Designing a minibinder for glutathione S-transferase U9

The binder covers a surface of Arabidopsis thaliana glutathione S-transferase U9 that joins two parts of the chain: a largely helical stretch near the C-terminus, mixing nonpolar and polar side chains, and loops near the N-terminus. The binder has 63 residues and meets this surface mainly through its first and third helices. Every structure and binding outcome here comes from computation, with no experimental data behind it.

Target sequence: MDEEVENKVILHGSFASPYSKRIELALRLKSIPYQFVQEDLQNKSQTLLRYNPVHKKIPVLVHNGKPISESLFIIEYIDETWSNGPHILPEDPYRRSKVRFWANYIQLHLYDLVIKVVKSEGEEQKKALTEVKEKLSVIEKEGLKEIFSDTDGEPTVTNETMSLVDIVMCTLLSPYKAHEEVLGLKIIDPEIVPGVYGWINAINETSVVKDLSPPYEQILEILRAFRQMSLSPVLETYQS

Starting binder: MTLRQQVFALLSRLLEEALSMTREERRRILRRIEELAEEAGDPYLNFFVSYFVEQVRPVVEAN

Predicted complex (target, then binder):
Amino acid sequence: MDEEVENKVILHGSFASPYSKRIELALRLKSIPYQFVQEDLQNKSQTLLRYNPVHKKIPVLVHNGKPISESLFIIEYIDETWSNGPHILPEDPYRRSKVRFWANYIQLHLYDLVIKVVKSEGEEQKKALTEVKEKLSVIEKEGLKEIFSDTDGEPTVTNETMSLVDIVMCTLLSPYKAHEEVLGLKIIDPEIVPGVYGWINAINETSVVKDLSPPYEQILEILRAFRQMSLSPVLETYQS
Amino acid sequence: MTLRQQVFALLSRLLEEALSMTREERRRILRRIEELAEEAGDPYLNFFVSYFVEQVRPVVEAN
């Protein structure tokens, strides 16, 4: 019995990175103690460069001195290593494939589009927003019934039931109200995507998500500054 | 104004007015942003300021 052997878990990441946030959510859902090491993106630690020499990126999870990279692979490692208690990936292979499919759909099709909505204006923003709404409608019509098959597509999310697709959705769209306020636009329209609307609000009501969220005012301030930087002609002038 | 508000105000000013400033003025404002962010001690603010500094350094150091 090794119950007295300490499992040392260190997460090299960033407070503002959605990819690091995925790992923090996974660790907290599993009640795994961890040390968070904030990396300086301008001067990455020698430890980070040693643990992830290929991509030289965060997040990196170090478990008993052994590094694991890439946020989705780290989550799978966590789920397999701490297999008692809540499962982030369903044990049933068919349900697991659907959770993986829709998590990947959000990652591949929504992340860059949502970022473009926040970072642009005019016709570029309008086009990106239309595409975001189209992808959310696909999730509404086709995704929810597969993600929430036990409840006929009705989203129900708790700390005990949160899965990989909930985590990926959270790290993209949890701050959607701040996005809508700053932009003066509706991104998640409950008249068009009522299931998706219910889904993200159920995610936001979980204690694990509330505990990891900065105050709303800070989200607004950072989002406004990020958008101002993205639209700044000064930065564009010196980028080439 | 809070320390965070001062950081974001200076950040905005640098983005809007950098081309009408001397290099020394741009450097002074950037140092002031960093000092205020450190004093505030807010991890989210400090990360964002670090990201901001990386992005604006070419502008700050231009002649």

Each variant is made from the working design, the best so far, which begins as the starting binder.

What happens with P to M at position 43, F to M at position 47 and F to V at position 48?

Prediction: Predicted binding is probably reduced, and the working design stays. In the binder's third helix, M43 loses proline's contact with target F15, and M47 moves to different partners. Binder V48 touches target F15 and I222 but gives up A225, F226 and M229, suggesting that valine is too small to replace the ring.

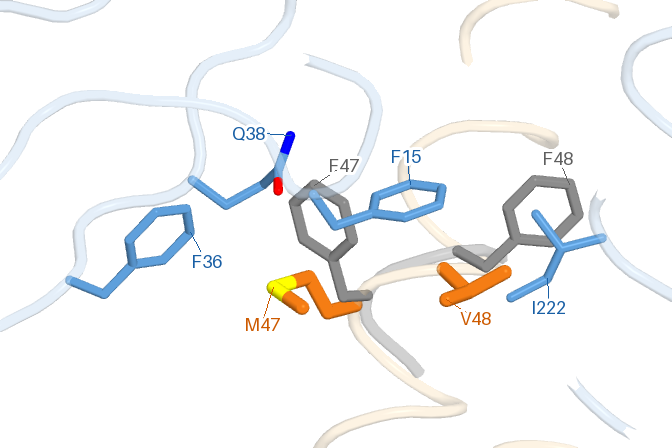
F to M at position 47 and F to V at position 48, old side chains gray and new ones orange, with target F15, F36, Q38 and I222 in blue. Dashes in these pictures mark polar contacts in a single prediction; the text goes by what most predictions agree on, which may be fewer bonds.

How do Q to N at position 5, D to H at position 42 and V to Y at position 53 fare?

Prediction: This variant is expected to be a weaker binder and is dropped. In a binder loop, H42 merely rests against target Q218, where aspartate makes a hydrogen bond. Binder N5 and Y53 find no lasting partners. The binder also shifts, pulling its F8 off target E221, I222 and A225, which may add to the cost.

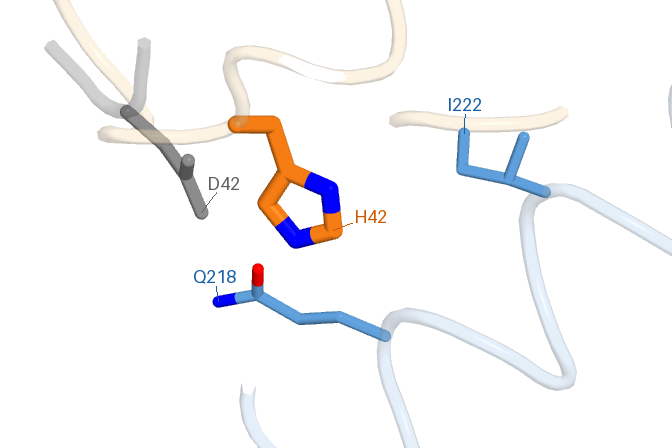
D to H at position 42, with target Q218 and I222.

What follows from S to Q at position 50 and V to A at position 59?

Prediction: Predicted binding is essentially unchanged, and neither change is kept. The longer binder Q50 reaches target L41 and hydrogen bonds to D40, while the shorter A59 keeps target Y238 but loses V234 and L235. Gain and loss may cancel, or both may matter little.

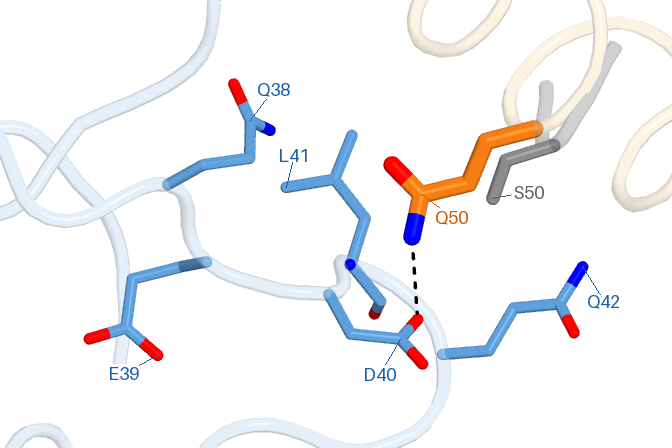
S to Q at position 50, with target D40, L41 and Q42.

What about A to W at position 18, Y to I at position 44 and F to M at position 48?

Prediction: The set is computed to be strongly unfavorable and is discarded. The binder cannot be placed reliably, so its new contacts are unknown. In the working design, Y44 lies against target F15 and P214, and F48 covers the target's nonpolar patch around F226. Losing that cover, or crowding target V234 with tryptophan, could be responsible.

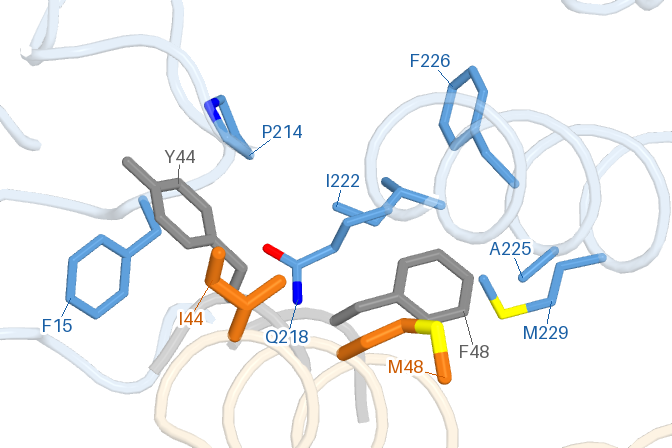
Y to I at position 44 and F to M at position 48, with target F15, P214, I222 and F226.

How does the binder respond to R to H at position 4, F to Y at position 48 and F to S at position 52?

Prediction: A much weaker binder is expected, so the working design stands. No dependable bound arrangement emerges. Histidine is unlikely to preserve the salt bridge from binder R4 to target E221, tyrosine brings a hydroxyl to a nonpolar patch, and serine removes a ring from target M229. Any of these could contribute.

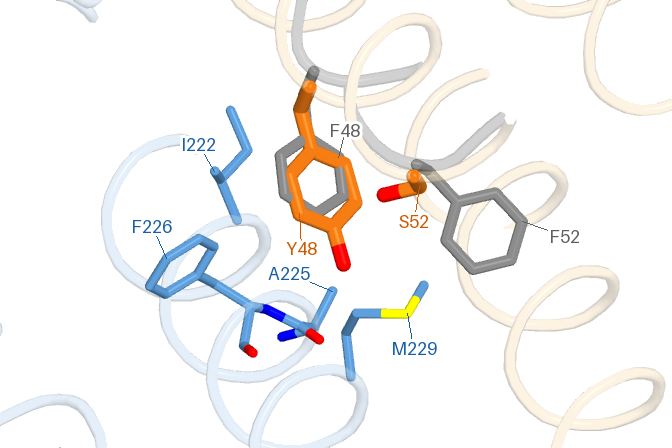
F to Y at position 48 and F to S at position 52, with target I222, A225, F226 and M229.

What is the effect of L to Y at position 15, P to V at position 43 and Q to Y at position 55?

Prediction: Predicted binding is greatly reduced, and the variant is set aside. Its position on the target is uncertain. Binder L15, in the first helix, normally fits among target Q228, M229 and L235, while binder Q55 also meets M229 and P43 meets target F15. The bulky tyrosines may overfill the space around M229.

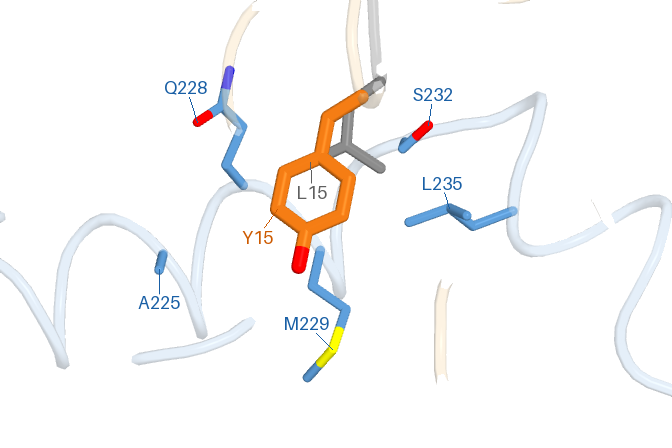
L to Y at position 15, with target Q228, M229 and L235.

Where do E to S at position 16, F to I at position 47 and F to V at position 52 lead?

Prediction: Together they are computed to be highly unfavorable and are not kept. The complex is too uncertain to show new contacts. Binder E16 only grazes target Q228 beforehand, so the lost rings are likelier causes, perhaps especially that of binder F52 against target M229.

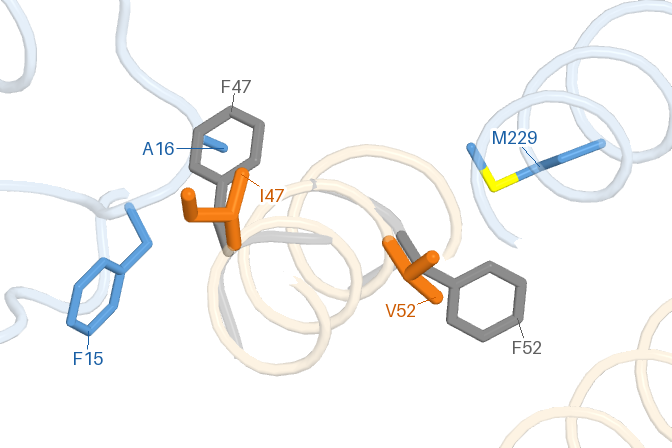
F to I at position 47 and F to V at position 52, with target F15, A16 and M229.

What comes of Y to E at position 51 and V to T at position 56?

Prediction: Predicted binding is reduced, leaving the working design in place. Binder Y51 lies against target F226 and M229, whereas E51 only brushes L41 and M229. Binder T56 retains valine's contact with target L235. A charged group probably suits this greasy surface poorly, though threonine's polarity may also cost something.

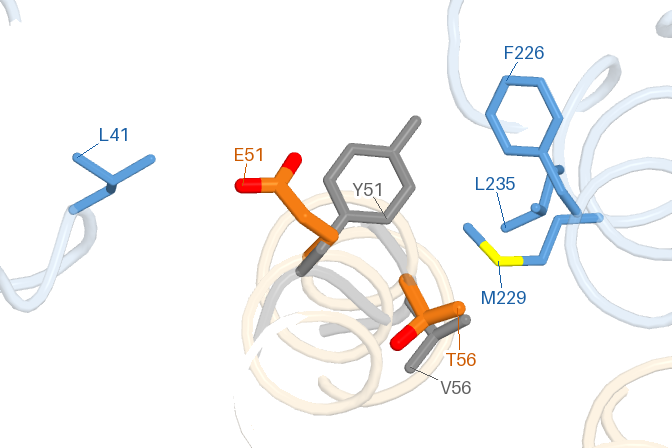
Y to E at position 51 and V to T at position 56, with target L41, F226, M229 and L235.

How do P to K at position 43, E to H at position 54 and Q to K at position 55 fare?

Prediction: This variant is expected to be a stronger binder and becomes the working design. These third-helix positions keep their respective target partners, F15, Q42 and M229, so the contacts do not explain the gain. The added positive charge might suit nearby target acids such as D40.

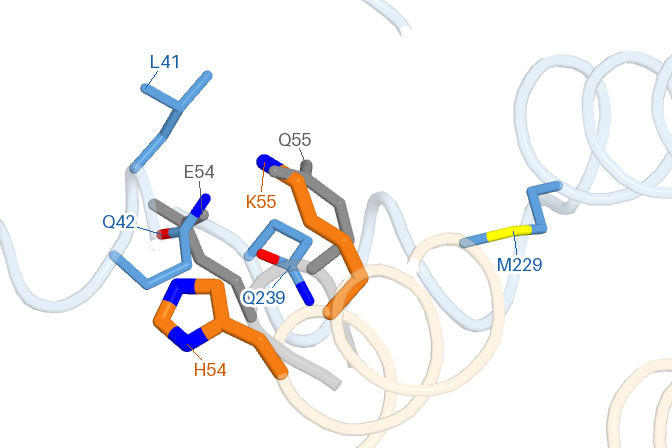
Q to K at position 55 and E to H at position 54, with target L41, Q42, M229 and Q239.

What happens with F to R at position 8 and V to W at position 56?

Prediction: Predicted binding is sharply reduced, and both changes are dropped. Binder R8 trades the ring's packing against target E221, I222 and A225 for a salt bridge to E221, while binder R4 loses its own bridge to that residue. The arginines may compete. Binder W56 spreads beyond target L235 to M229 and V234 without rescuing the variant.

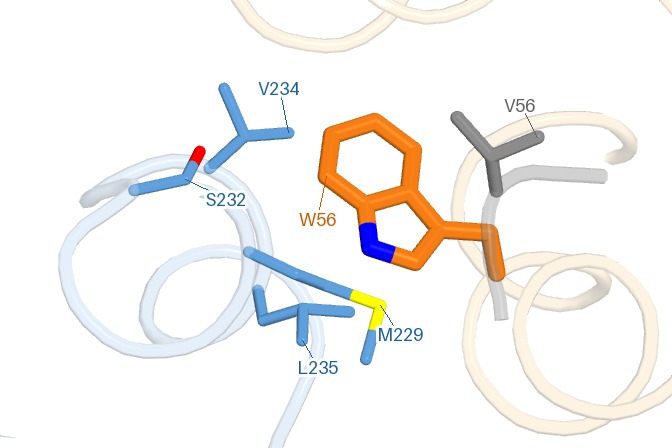
V to W at position 56, with target M229, S232, V234 and L235.

What about R to Y at position 4, L to F at position 11 and D to T at position 42?

Prediction: The result is expected to be a far weaker binder and is not adopted. Binder Y4 touches target E217, Q218 and E221 but cannot form a salt bridge, and T42 loses the hydrogen bond to Q218. Binder F11 meets target M229 where leucine meets A225. The rearranged packing appears a poor substitute for the polar links.

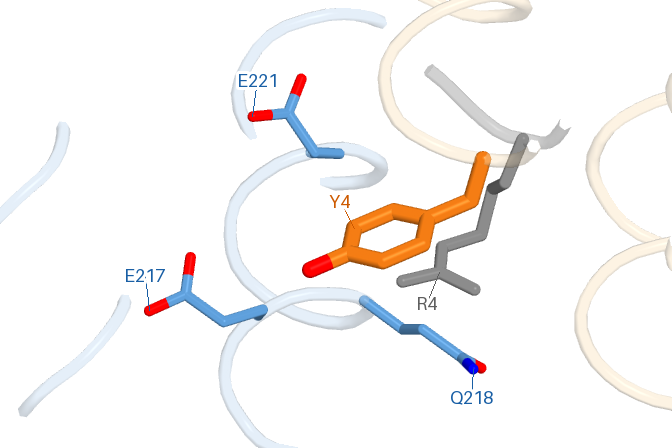
R to Y at position 4, with target E217, Q218 and E221.

What follows from D to N at position 42, H to E at position 54 and K to Q at position 55?

Prediction: The set is computed to be about neutral, so the working design stays. Binder N42 preserves the hydrogen bond to target Q218, suggesting that no charge is needed there. Binder E54 and Q55 add hydrogen bonds to target Q42 and Q239, while some packing is lost elsewhere. Restoring these starting residues at little cost hints that binder K43 matters to the earlier gain.

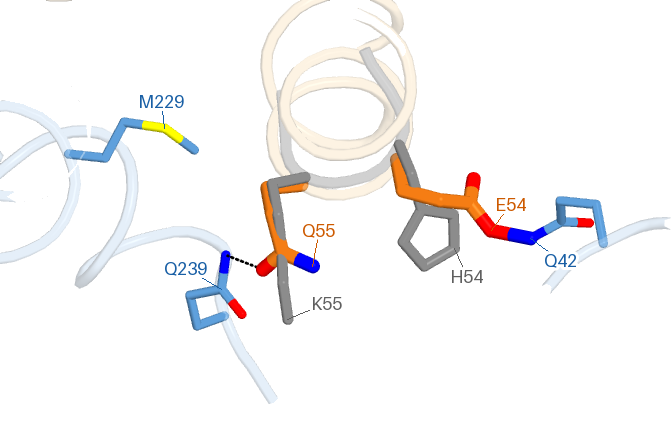
K to Q at position 55 and H to E at position 54, with target Q42, M229 and Q239.

What is the effect of K to P at position 43, Y to H at position 44 and F to G at position 47?

Prediction: Predicted binding is improved, and all three changes enter the working design. Binder P43 touches target F15 as lysine does, H44 keeps target P214 but loses F15, and G47 only skims target A16 and Q38, where the ring makes firm contact. Contacts alone do not explain the result. Less bulk beside the target's loops may let the third helix settle more comfortably.

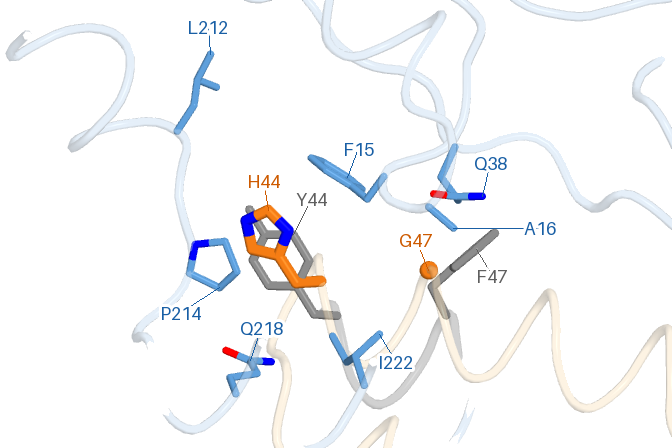
Y to H at position 44 and F to G at position 47, with target F15, A16, Q38 and P214.

How does the binder respond to P to K at position 43 and V to A at position 59?

Prediction: The pair is computed to be favorable and is carried forward. Binder K43 keeps the contact with target F15, though it lies near the like-charged target R28. Binder A59 retains target Y238 and releases V234 and L235, while binder A18 picks up V234. These contacts offer no clear cause. Lysine's presence in an earlier gain makes it a candidate, but no variant tests it alone.

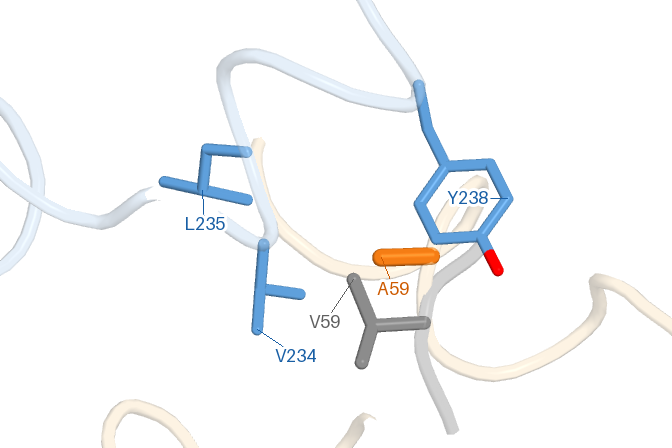
V to A at position 59, with target V234, L235 and Y238.

What comes of L to P at position 19, E to Q at position 34 and G to A at position 47?

Prediction: Predicted binding is probably reduced, and the changes are left behind. Binder P19 still meets target V234, Q34 in the second helix has no stable partner, and A47 makes firmer contact with target F15 and A16. The added methyl might nudge the binder, whose R4 loses packing against target E221, or proline might strain the first helix.

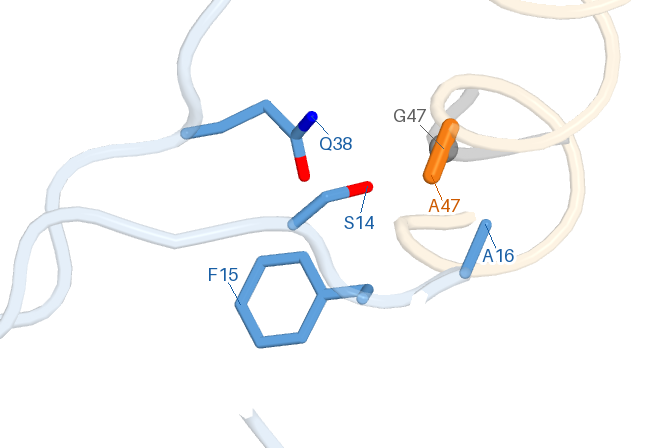
G to A at position 47, with target S14, F15, A16 and Q38.

Where do L to P at position 19, Y to L at position 51 and V to A at position 53 lead?

Prediction: Predicted binding is roughly unchanged, and the working design is retained. Binder L51 keeps target F226 and exchanges M229 for L41, suggesting that a nonpolar replacement serves better than glutamate. Binder A53, like valine, scarcely reaches target Q42. Binder P19 again meets target V234, and its tolerance here argues against proline alone explaining the previous result.

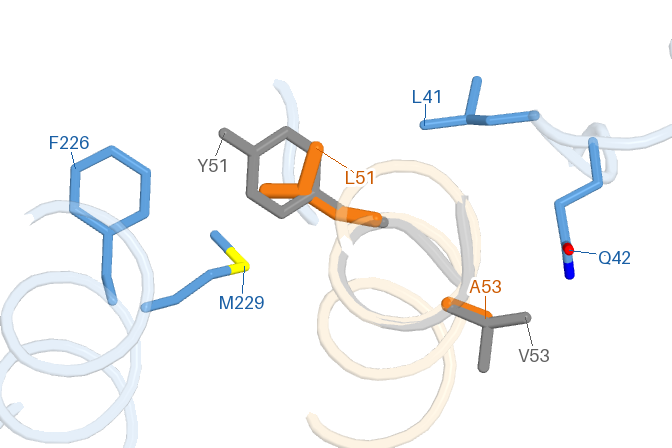
Y to L at position 51 and V to A at position 53, with target L41, Q42, F226 and M229.

The best design overall is the working design carrying K43, H44, G47, H54, K55 and A59. It is expected to be a much stronger binder than the start, and its interface is modelled with confidence.

Final binder: MTLRQQVFALLSRLLEEALSMTREERRRILRRIEELAEEAGDKHLNGFVSYFVHKVRPAVEAN

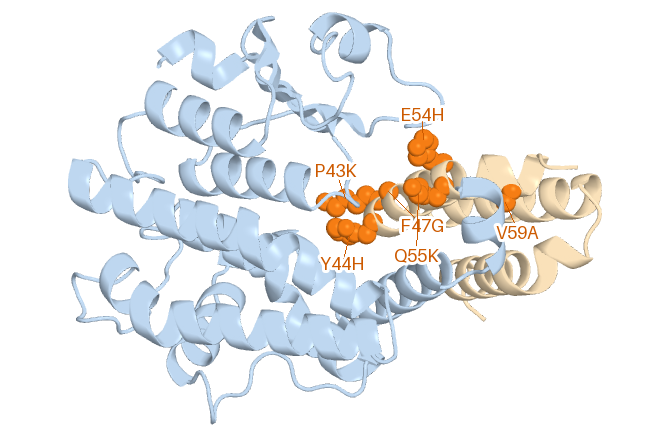
The final complex, with the target pale blue, the binder pale orange and side chains that differ from the start as orange spheres.

The predictions favor a nonpolar binder face over target I222, A225, F226, M229 and L235. The binder supplies it with phenylalanines at positions 8, 48 and 52, aliphatic L11, L15 and V56, and tyrosine or leucine at position 51. Beside that face, they favor binder R4 for a salt bridge to target E221, and aspartate or asparagine at binder position 42 for a hydrogen bond to target Q218. Toward the edges, the favored binder combines K43 and H44 with the small G47 and A59.

Because the changes come in groups, these individual roles remain inferences. The predictions argue against shrinking the central rings at binder positions 48 and 52, putting charge at 8 or 51, crowding target M229 with larger aromatics, and giving up the polar links to target Q218 and E221.